The target is the YfcL protein from Neptunomonas, possibly a single domain of it: MPKTNGDTLYNWLLQQELQGDDDRRFYSSYLLGHVSLALADTEELPEQFIERLNQGLNDAIPDDKLSEKDIEGIHALLAEGLK

The starting binder is an antibody Fv, with VH and VL each numbered sequentially: VH: DVQLQESGPSLVKPSQTLSLTCSVTGDLESAEKVSWIRKFPGNRLEYMGFVNEDGDTFYNPSLKSRISITRDTSKNQYYLDLNSVTTEDTATYYCANEFYNYWGQGTLVTVSA VL: DIVLTQSPATLSVTPGNSVSLSCRASQSIVDYLHWYQQKSHESPRLLIKYASWLVSGIPSRFSGSGSGTDFTLSINSVETEDFGMYFCQQNFVDLYTFGGGTKLEIK

Computed backbone of the complex, before any changes:
Amino acid sequence: MPKTNGDTLYNWLLQQELQGDDDRRFYSSYLLGHVSLALADTEELPEQFIERLNQGLNDAIPDDKLSEKDIEGIHALLAEGLK
Amino acid sequence: DVQLQESGPSLVKPSQTLSLTCSVTGDLESAEKVSWIRKFPGNRLEYMGFVNEDGDTFYNPSLKSRISITRDTSKNQYYLDLNSVTTEDTATYYCANEFYNYWGQGTLVTVSA
Amino acid sequence: DIVLTQSPATLSVTPGNSVSLSCRASQSIVDYLHWYQQKSHESPRLLIKYASWLVSGIPSRFSGSGSGTDFTLSINSVETEDFGMYFCQQNFVDLYTFGGGTKLEIK
């Protein structure tokens, strides 16, 4: 049984998007996009999900012109979801 | 540009309260969180806790019964109180917003009879 | 508590050579691992965030890699101003912790 799998994280992020304040909704929406891509890319090798997710985030965050506050908020929310 | 500076006594007797002040100058938004971090002899670093702009705190559980971190926004000052000190609390104390790379210069506090 | 074990404790190098410093976590911290440099009589300086993100203003000879439990800080062509202490730190769980440090000294 995977403790930190992509489907669990995805469903958890959906709840954060529905229940959170404006910042939490933004961070969860941003993460959901990347989680969806990582799930699709690792469908046959689910154990690679976390590595693929991080790669996608590292590639995208610099180009999306996010503030330092938003970058830290995204990482903090992801850490919550992965625990 | 943000600058942090620690101040307080350099010598404290065992069982007393160590009280330090972090004075912040510059753009307050950059110092939204102030952390206290200490370095023991032998180069071991310990995260002590923080206070944020909303007044919320986090304390290292090993210090939770002895530590208080507070702020006075009108003076732009942040305070560390560590009660019931022992010689094992001898360290260099830093106030910081470490993830934005703002650090005070550090102040050595020696606990000795 | 998450324990970060840095190795080696001391690393002697001739300027111009390259080095790698190791940080190993007691449990997975994903990529929530950060690297600091502290020279004598100075405050720590953040070098790398999130395992591999070079902080603005830090020379490109510094780089970081790793994820999960095993992390590496690399310095390509060490310069004399690079000597000092290097610490890893994690912020994956609420209590942030630091490694014991690696001293980089001239050979």

All structures and binding outcomes here are computational predictions, and none has been measured.

Can VH L28S be regarded as beneficial for engagement of the target? No, it is predicted to be inconsequential. This CDR-H1 position makes no steady contact with the target as either leucine or serine, which probably explains the indifference. The starting design remains the template, meaning the best design so far, on which the next variant is built.

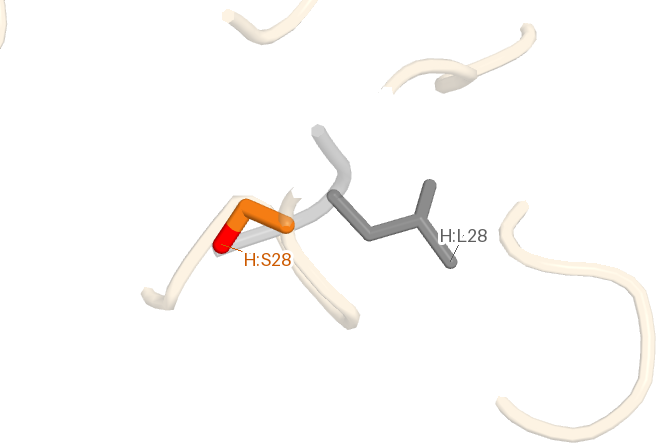
VH L28S has no target residue near enough to draw; in the close-ups, the old side chain is gray, the new one orange and target residues blue. Here and below, any dashes link polar atoms that lie close in one sampled model; the text counts only contacts that most of the models share.

What does VL V55Q do to affinity for the target? It raises the predicted affinity. The valine in CDR-L2 has no steady target contact, whereas the longer, polar glutamine just reaches target E68. VH F99 in CDR-H3 also gains packing against target E68 and K69, so the benefit may be partly indirect. This variant becomes the template.

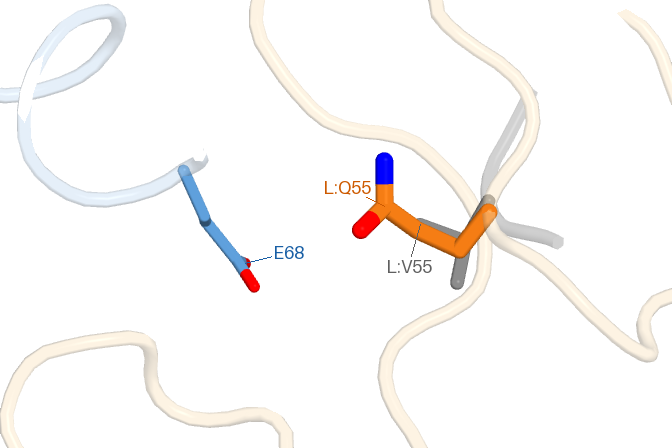
VL V55Q is shown with target E68.

Does VH E32D strengthen or weaken the complex? It weakens the modelled complex. The glutamate in CDR-H1 grazes target K69, and aspartate, with the same charge on a shorter side chain, loses that touch. VH F99 also loses its packing on target E68 and K69, and VL F92 its packing on target K83. These wider losses may matter more than the faint contact itself. The template is unchanged.

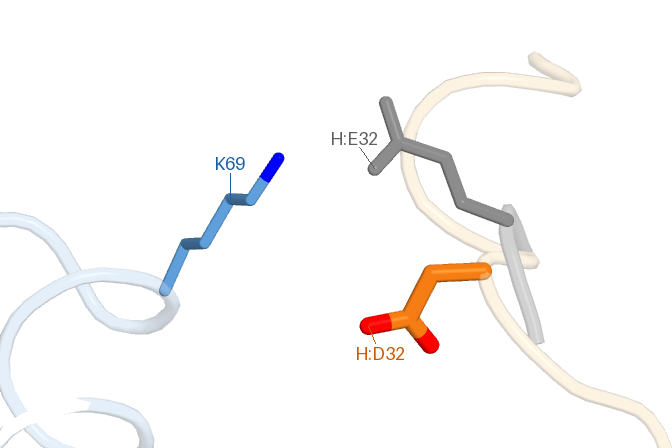
VH E32D is shown with target K69.

Would VL Y32E be a step forward or backward for this binder? It would be a large step backward in predicted binding. The tyrosine in CDR-L1 packs against target H75 and A79 and hydrogen-bonds to their backbone. With glutamate, the binder has no reliably predicted placement on the target. A flexible, charged side chain is probably a poor replacement for a ring lying against a helix, and the tyrosine stays.

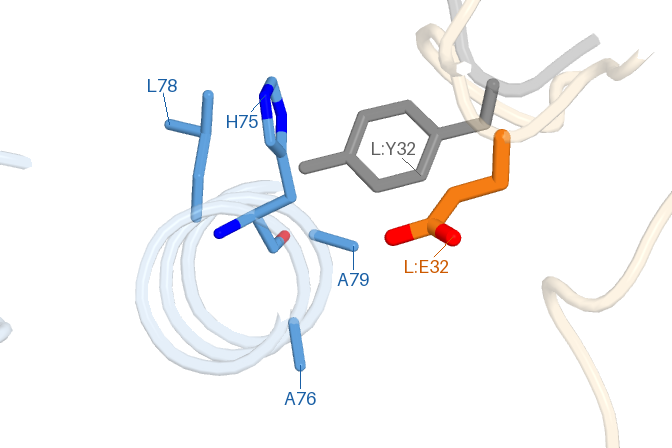
VL Y32E is shown with target H75, A76, L78 and A79.

Does the VL D31N variant enhance binding? No, it reduces predicted binding. The substitution removes a negative charge from CDR-L1, but both side chains only brush target N54 and N58. Elsewhere, VL W53 loses its hydrogen bond to target N58, while VH N101 gains one to target E68. That exchange may be unfavorable, though the contacts give no clear explanation. The template keeps its aspartate.

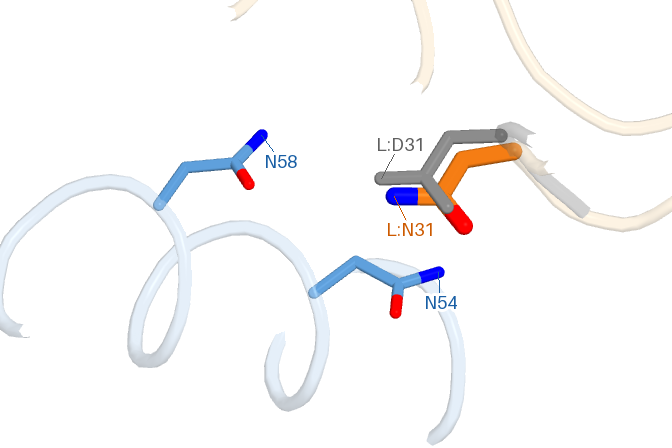
VL D31N is shown with target N54 and N58.

Does VL K49S make this binder stickier? No, it is expected to be far less sticky. Although it belongs to the framework, this lysine forms a salt bridge with target E72. Serine has neither the charge nor the reach to replace it, and the variant yields no trustworthy model of the complex. A positive charge facing this acidic part of the target appears important, and the lysine is retained.

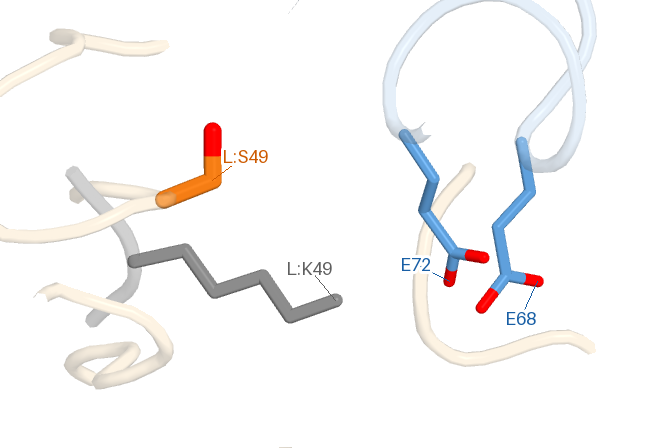
VL K49S is shown with target E68 and E72.

Can VL Y32F be regarded as beneficial? No, it is predicted to be detrimental. Phenylalanine preserves the packing on target H75 and A79 but lacks the hydroxyl that bonds to their backbone. The loss is milder than with glutamate, which suggests that the ring and the hydroxyl each contribute. The template again keeps tyrosine.

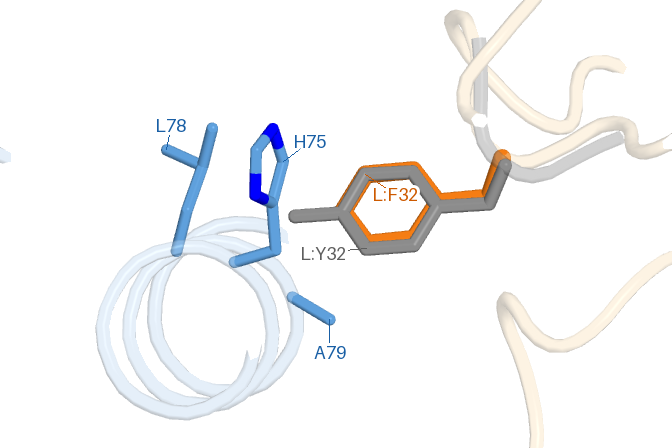
VL Y32F is shown with target H75, L78 and A79.

What do VH F58Y, VL D31N and VL F92W together do to affinity? They reduce the computed affinity. VH position 58, in CDR-H2, has no steady target contact before or after. VL N31 now packs on and hydrogen-bonds to target N54. In CDR-L3, VL W92 keeps the phenylalanine's packing on target A79, L82 and K83 and adds a backbone hydrogen bond to K83.

Meanwhile, VL S52 gains a hydrogen bond to target N58, but VL W53 loses its own, along with its packing on target N58 and H75. Those losses may outweigh the gains, although no single substitution can be blamed. None is carried forward from this variant.

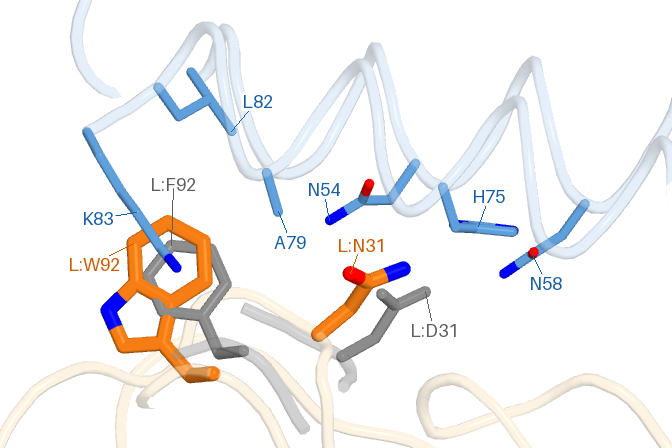
VL F92W and VL D31N are shown with target N54, N58, H75, A79, L82 and K83.

Does VH E32Y strengthen or weaken the complex? In the prediction, it does neither. Where glutamate only grazed target K69, tyrosine packs on it and hydrogen-bonds to target E72. VH K33 gains a salt bridge with target E72, and VH Y100 packs on target E68. However, VH F99 loses its packing on target E68, K69 and E72, so the variant seems to trade one set of contacts for another. The template stands.

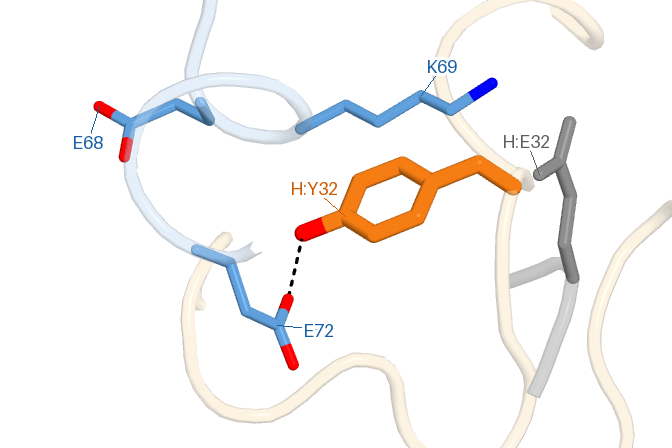
VH E32Y is shown with target E68, K69 and E72.

Would VL Y50L be a step forward or backward? It would be a large step backward, with predicted binding much worse. This CDR-L2 tyrosine packs on target E72 and H75 and hydrogen-bonds to E72. Leucine offers neither a flat ring nor a hydroxyl, and no dependable bound arrangement emerges. Either feature, or both, could account for the loss. The tyrosine remains.

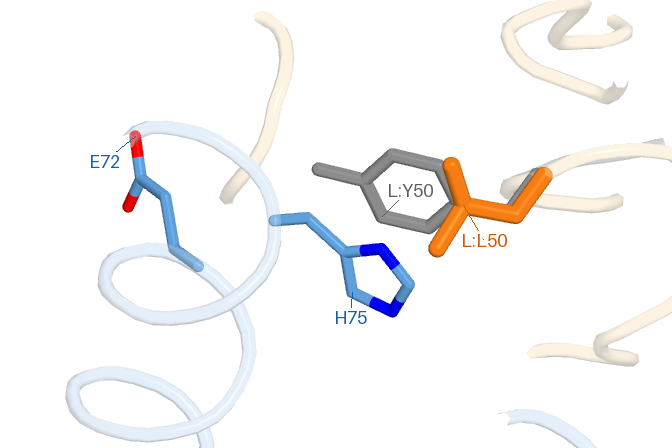
VL Y50L is shown with target E72 and H75.

Does the VL D94T variant enhance binding? No, it sharply reduces predicted binding. The aspartate in CDR-L3 makes only marginal contact with target K83 in the template, yet with threonine the binder cannot be placed with confidence. So slight a contact hardly explains the result, but the same pair forms a salt bridge in the starting design, which hints at a role for charge. The substitution is dropped.

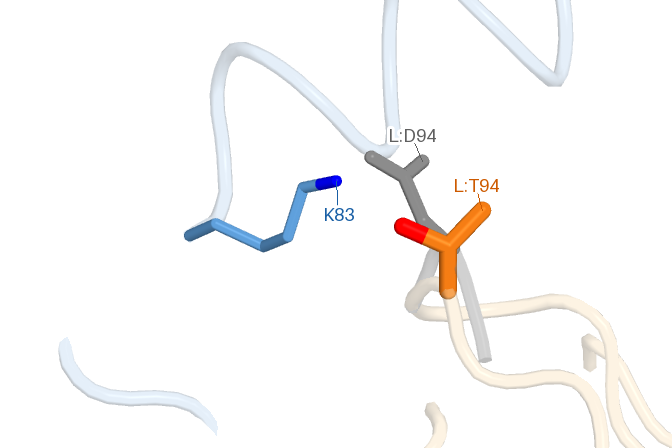
VL D94T, overlaid on the template's pose, is shown with target K83.

Does VL D94N make the binder stickier? No, it is predicted to be much less sticky. Asparagine is close to aspartate in size and shape but is neutral, and again no reliable complex is modelled. Together with the threonine result, this suggests that the carboxylate matters, perhaps by attracting target K83 or by supporting the shape of the loop. The template keeps VL D94.

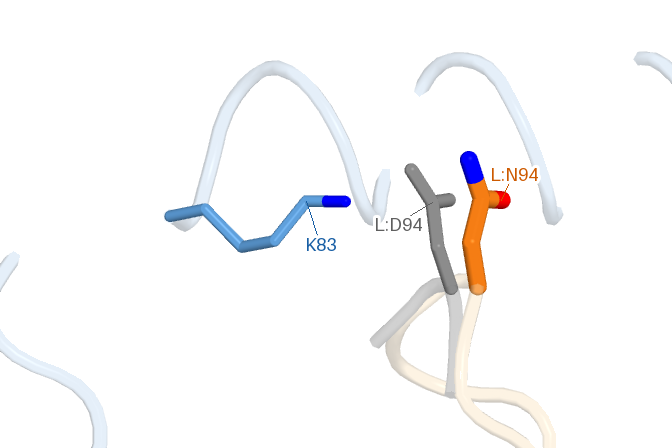
VL D94N, overlaid on the template's pose, is shown with target K83.

Can VL D31N, VL W53L and VL Y96L together be regarded as beneficial? Yes, they are predicted to be beneficial. In CDR-L2, the tryptophan packed on target N58, I61, I71 and H75 and hydrogen-bonded to N58. The smaller leucine packs on target N58, I61 and P62. VL N31 goes from a glancing contact to packing on target N54, while VL position 96, in CDR-L3, has no steady target contact either way.

Nearby, VL Y50 gains a backbone hydrogen bond to target N58 and packing on target I71, and VL S52 also bonds to N58, although VL F92 loses its packing on target L82. Leucine may let CDR-L2 settle more closely, but the gain belongs to the combination, especially as VL D31N alone was unfavorable. All three substitutions enter the template.

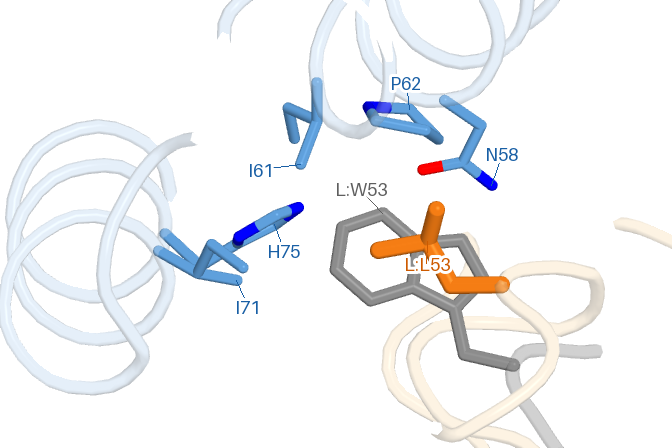
VL W53L is shown with target N58, I61, P62, I71 and H75.

What does VL F92W alone do to affinity? It raises the predicted affinity greatly. The phenylalanine in this template packs on target A79 and K83 and has a backbone hydrogen bond to K83. Tryptophan keeps all of this and restores packing on target L82, probably because its larger ring covers more of the helix's hydrophobic end. The same substitution appeared earlier in an unfavorable combination, so a group's result need not describe each member. This variant becomes the template.

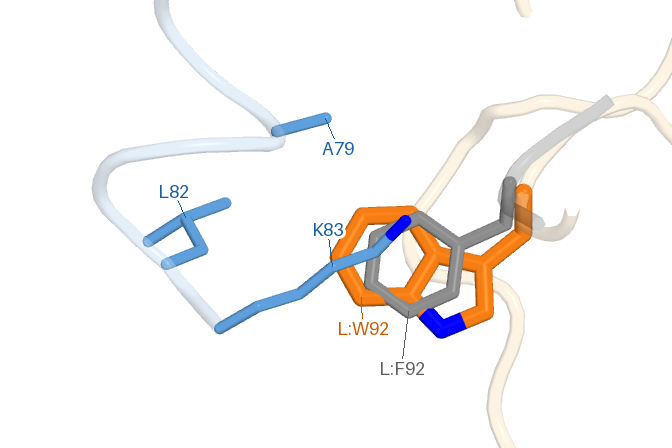
VL F92W is shown with target A79, L82 and K83.

Do VH F99P, VL Y50F and VL L53I together strengthen or weaken the complex? They weaken the modelled complex severely, leaving no convincing bound arrangement. Proline removes the VH F99 ring that packs on target E68, K69 and E72, and it constrains the loop backbone. Phenylalanine lacks the VL Y50 hydroxyl that can bond to target E72. Isoleucine branches closer to the backbone than VL L53, which packs on target I61, P62 and I71. Any of these could contribute, and none is kept.

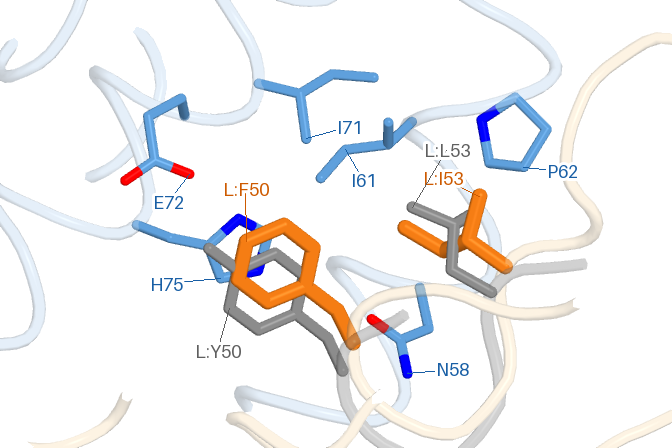
VL Y50F and VL L53I are shown with target N58, I61, P62, I71, E72 and H75.

Would VH F99I, VL Y32N and VL S52D together be a step forward or backward? They would be a large step backward in predicted binding, and the binder's placement becomes uncertain. The variant gives up the VH F99 ring against target E68, K69 and E72, and the VL Y32 ring and hydroxyl against target H75 and A79. It also puts a charge where VL S52 hydrogen-bonds to target N58. The earlier substitutions at VL Y32 make that position a suspect, but the effects cannot be separated. The template is unchanged.

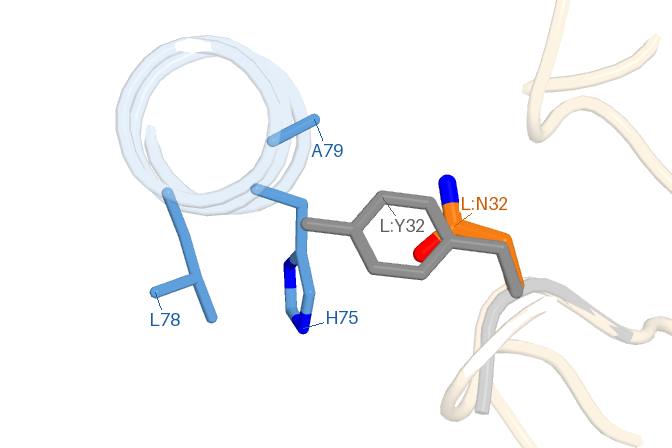
VL Y32N, overlaid on the template's pose, is shown with target H75, L78 and A79.

Does the VL L53T variant enhance binding? No, it greatly reduces predicted binding. Leucine packs on target I61, P62 and I71, whereas threonine only skims target N58 and P62. The shorter, more polar side chain probably leaves this hydrophobic patch poorly covered, and leucine is retained.

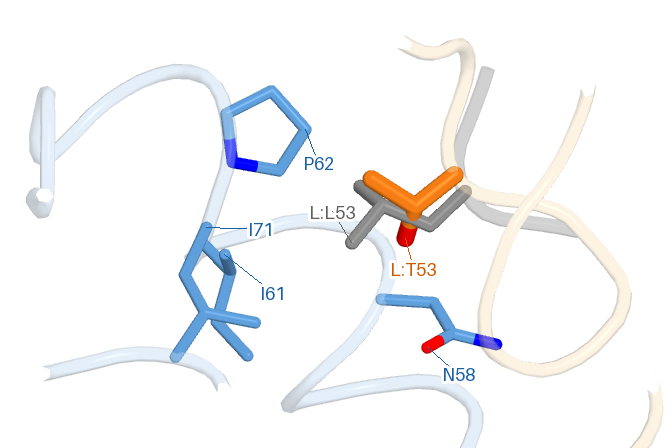
VL L53T is shown with target N58, I61, P62 and I71.

The best design overall carries VL D31N, W53L, V55Q, F92W and Y96L, with VH unchanged. It has a confidently modelled interface and is predicted to bind far better than the starting design.

Its sequence is: VH: DVQLQESGPSLVKPSQTLSLTCSVTGDLESAEKVSWIRKFPGNRLEYMGFVNEDGDTFYNPSLKSRISITRDTSKNQYYLDLNSVTTEDTATYYCANEFYNYWGQGTLVTVSA VL: DIVLTQSPATLSVTPGNSVSLSCRASQSIVNYLHWYQQKSHESPRLLIKYASLLQSGIPSRFSGSGSGTDFTLSINSVETEDFGMYFCQQNWVDLLTFGGGTKLEIK

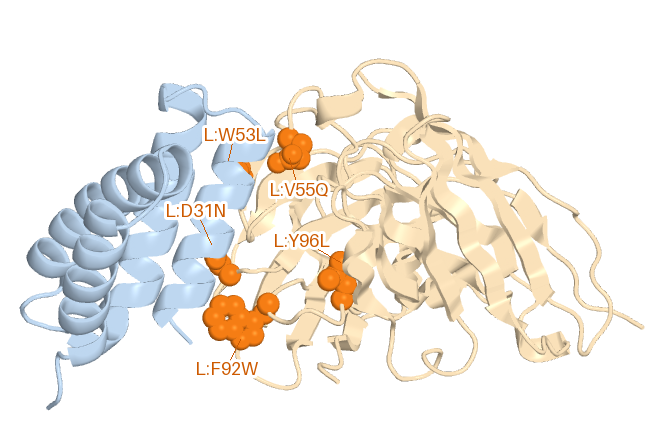
The whole final complex is shown with the target in pale blue, the binder in pale orange and the side chains that differ from the start as orange spheres.

What, then, does this target want from a binder? The predictions favor a largely helical site engaged mainly by VL. They favor tyrosine at VL 32, with its ring and hydroxyl against target H75 and A79, and tyrosine at VL 50, against target I71, E72 and H75. They also favor lysine at VL 49 for the acidic target E68 and E72, leucine at VL 53 for the hydrophobic target I61, P62 and I71, and tryptophan at VL 92 for target A79, L82 and K83.

Around this core, the predictions favor glutamine at VL 55 and aspartate at VL 94, despite their faint direct contacts. VH F99 packs on target E68, K69 and E72, VL S52 bonds to target N58, and VL N31 packs on target N54, though none of these is shown to be beneficial by itself.

The predictions argue against replacing either VL tyrosine, removing the charge at VL 49 or VL 94, putting a small polar residue at VL 53, or shortening VH E32 to aspartate. They also give little reason to add new contacts at the expense of existing packing.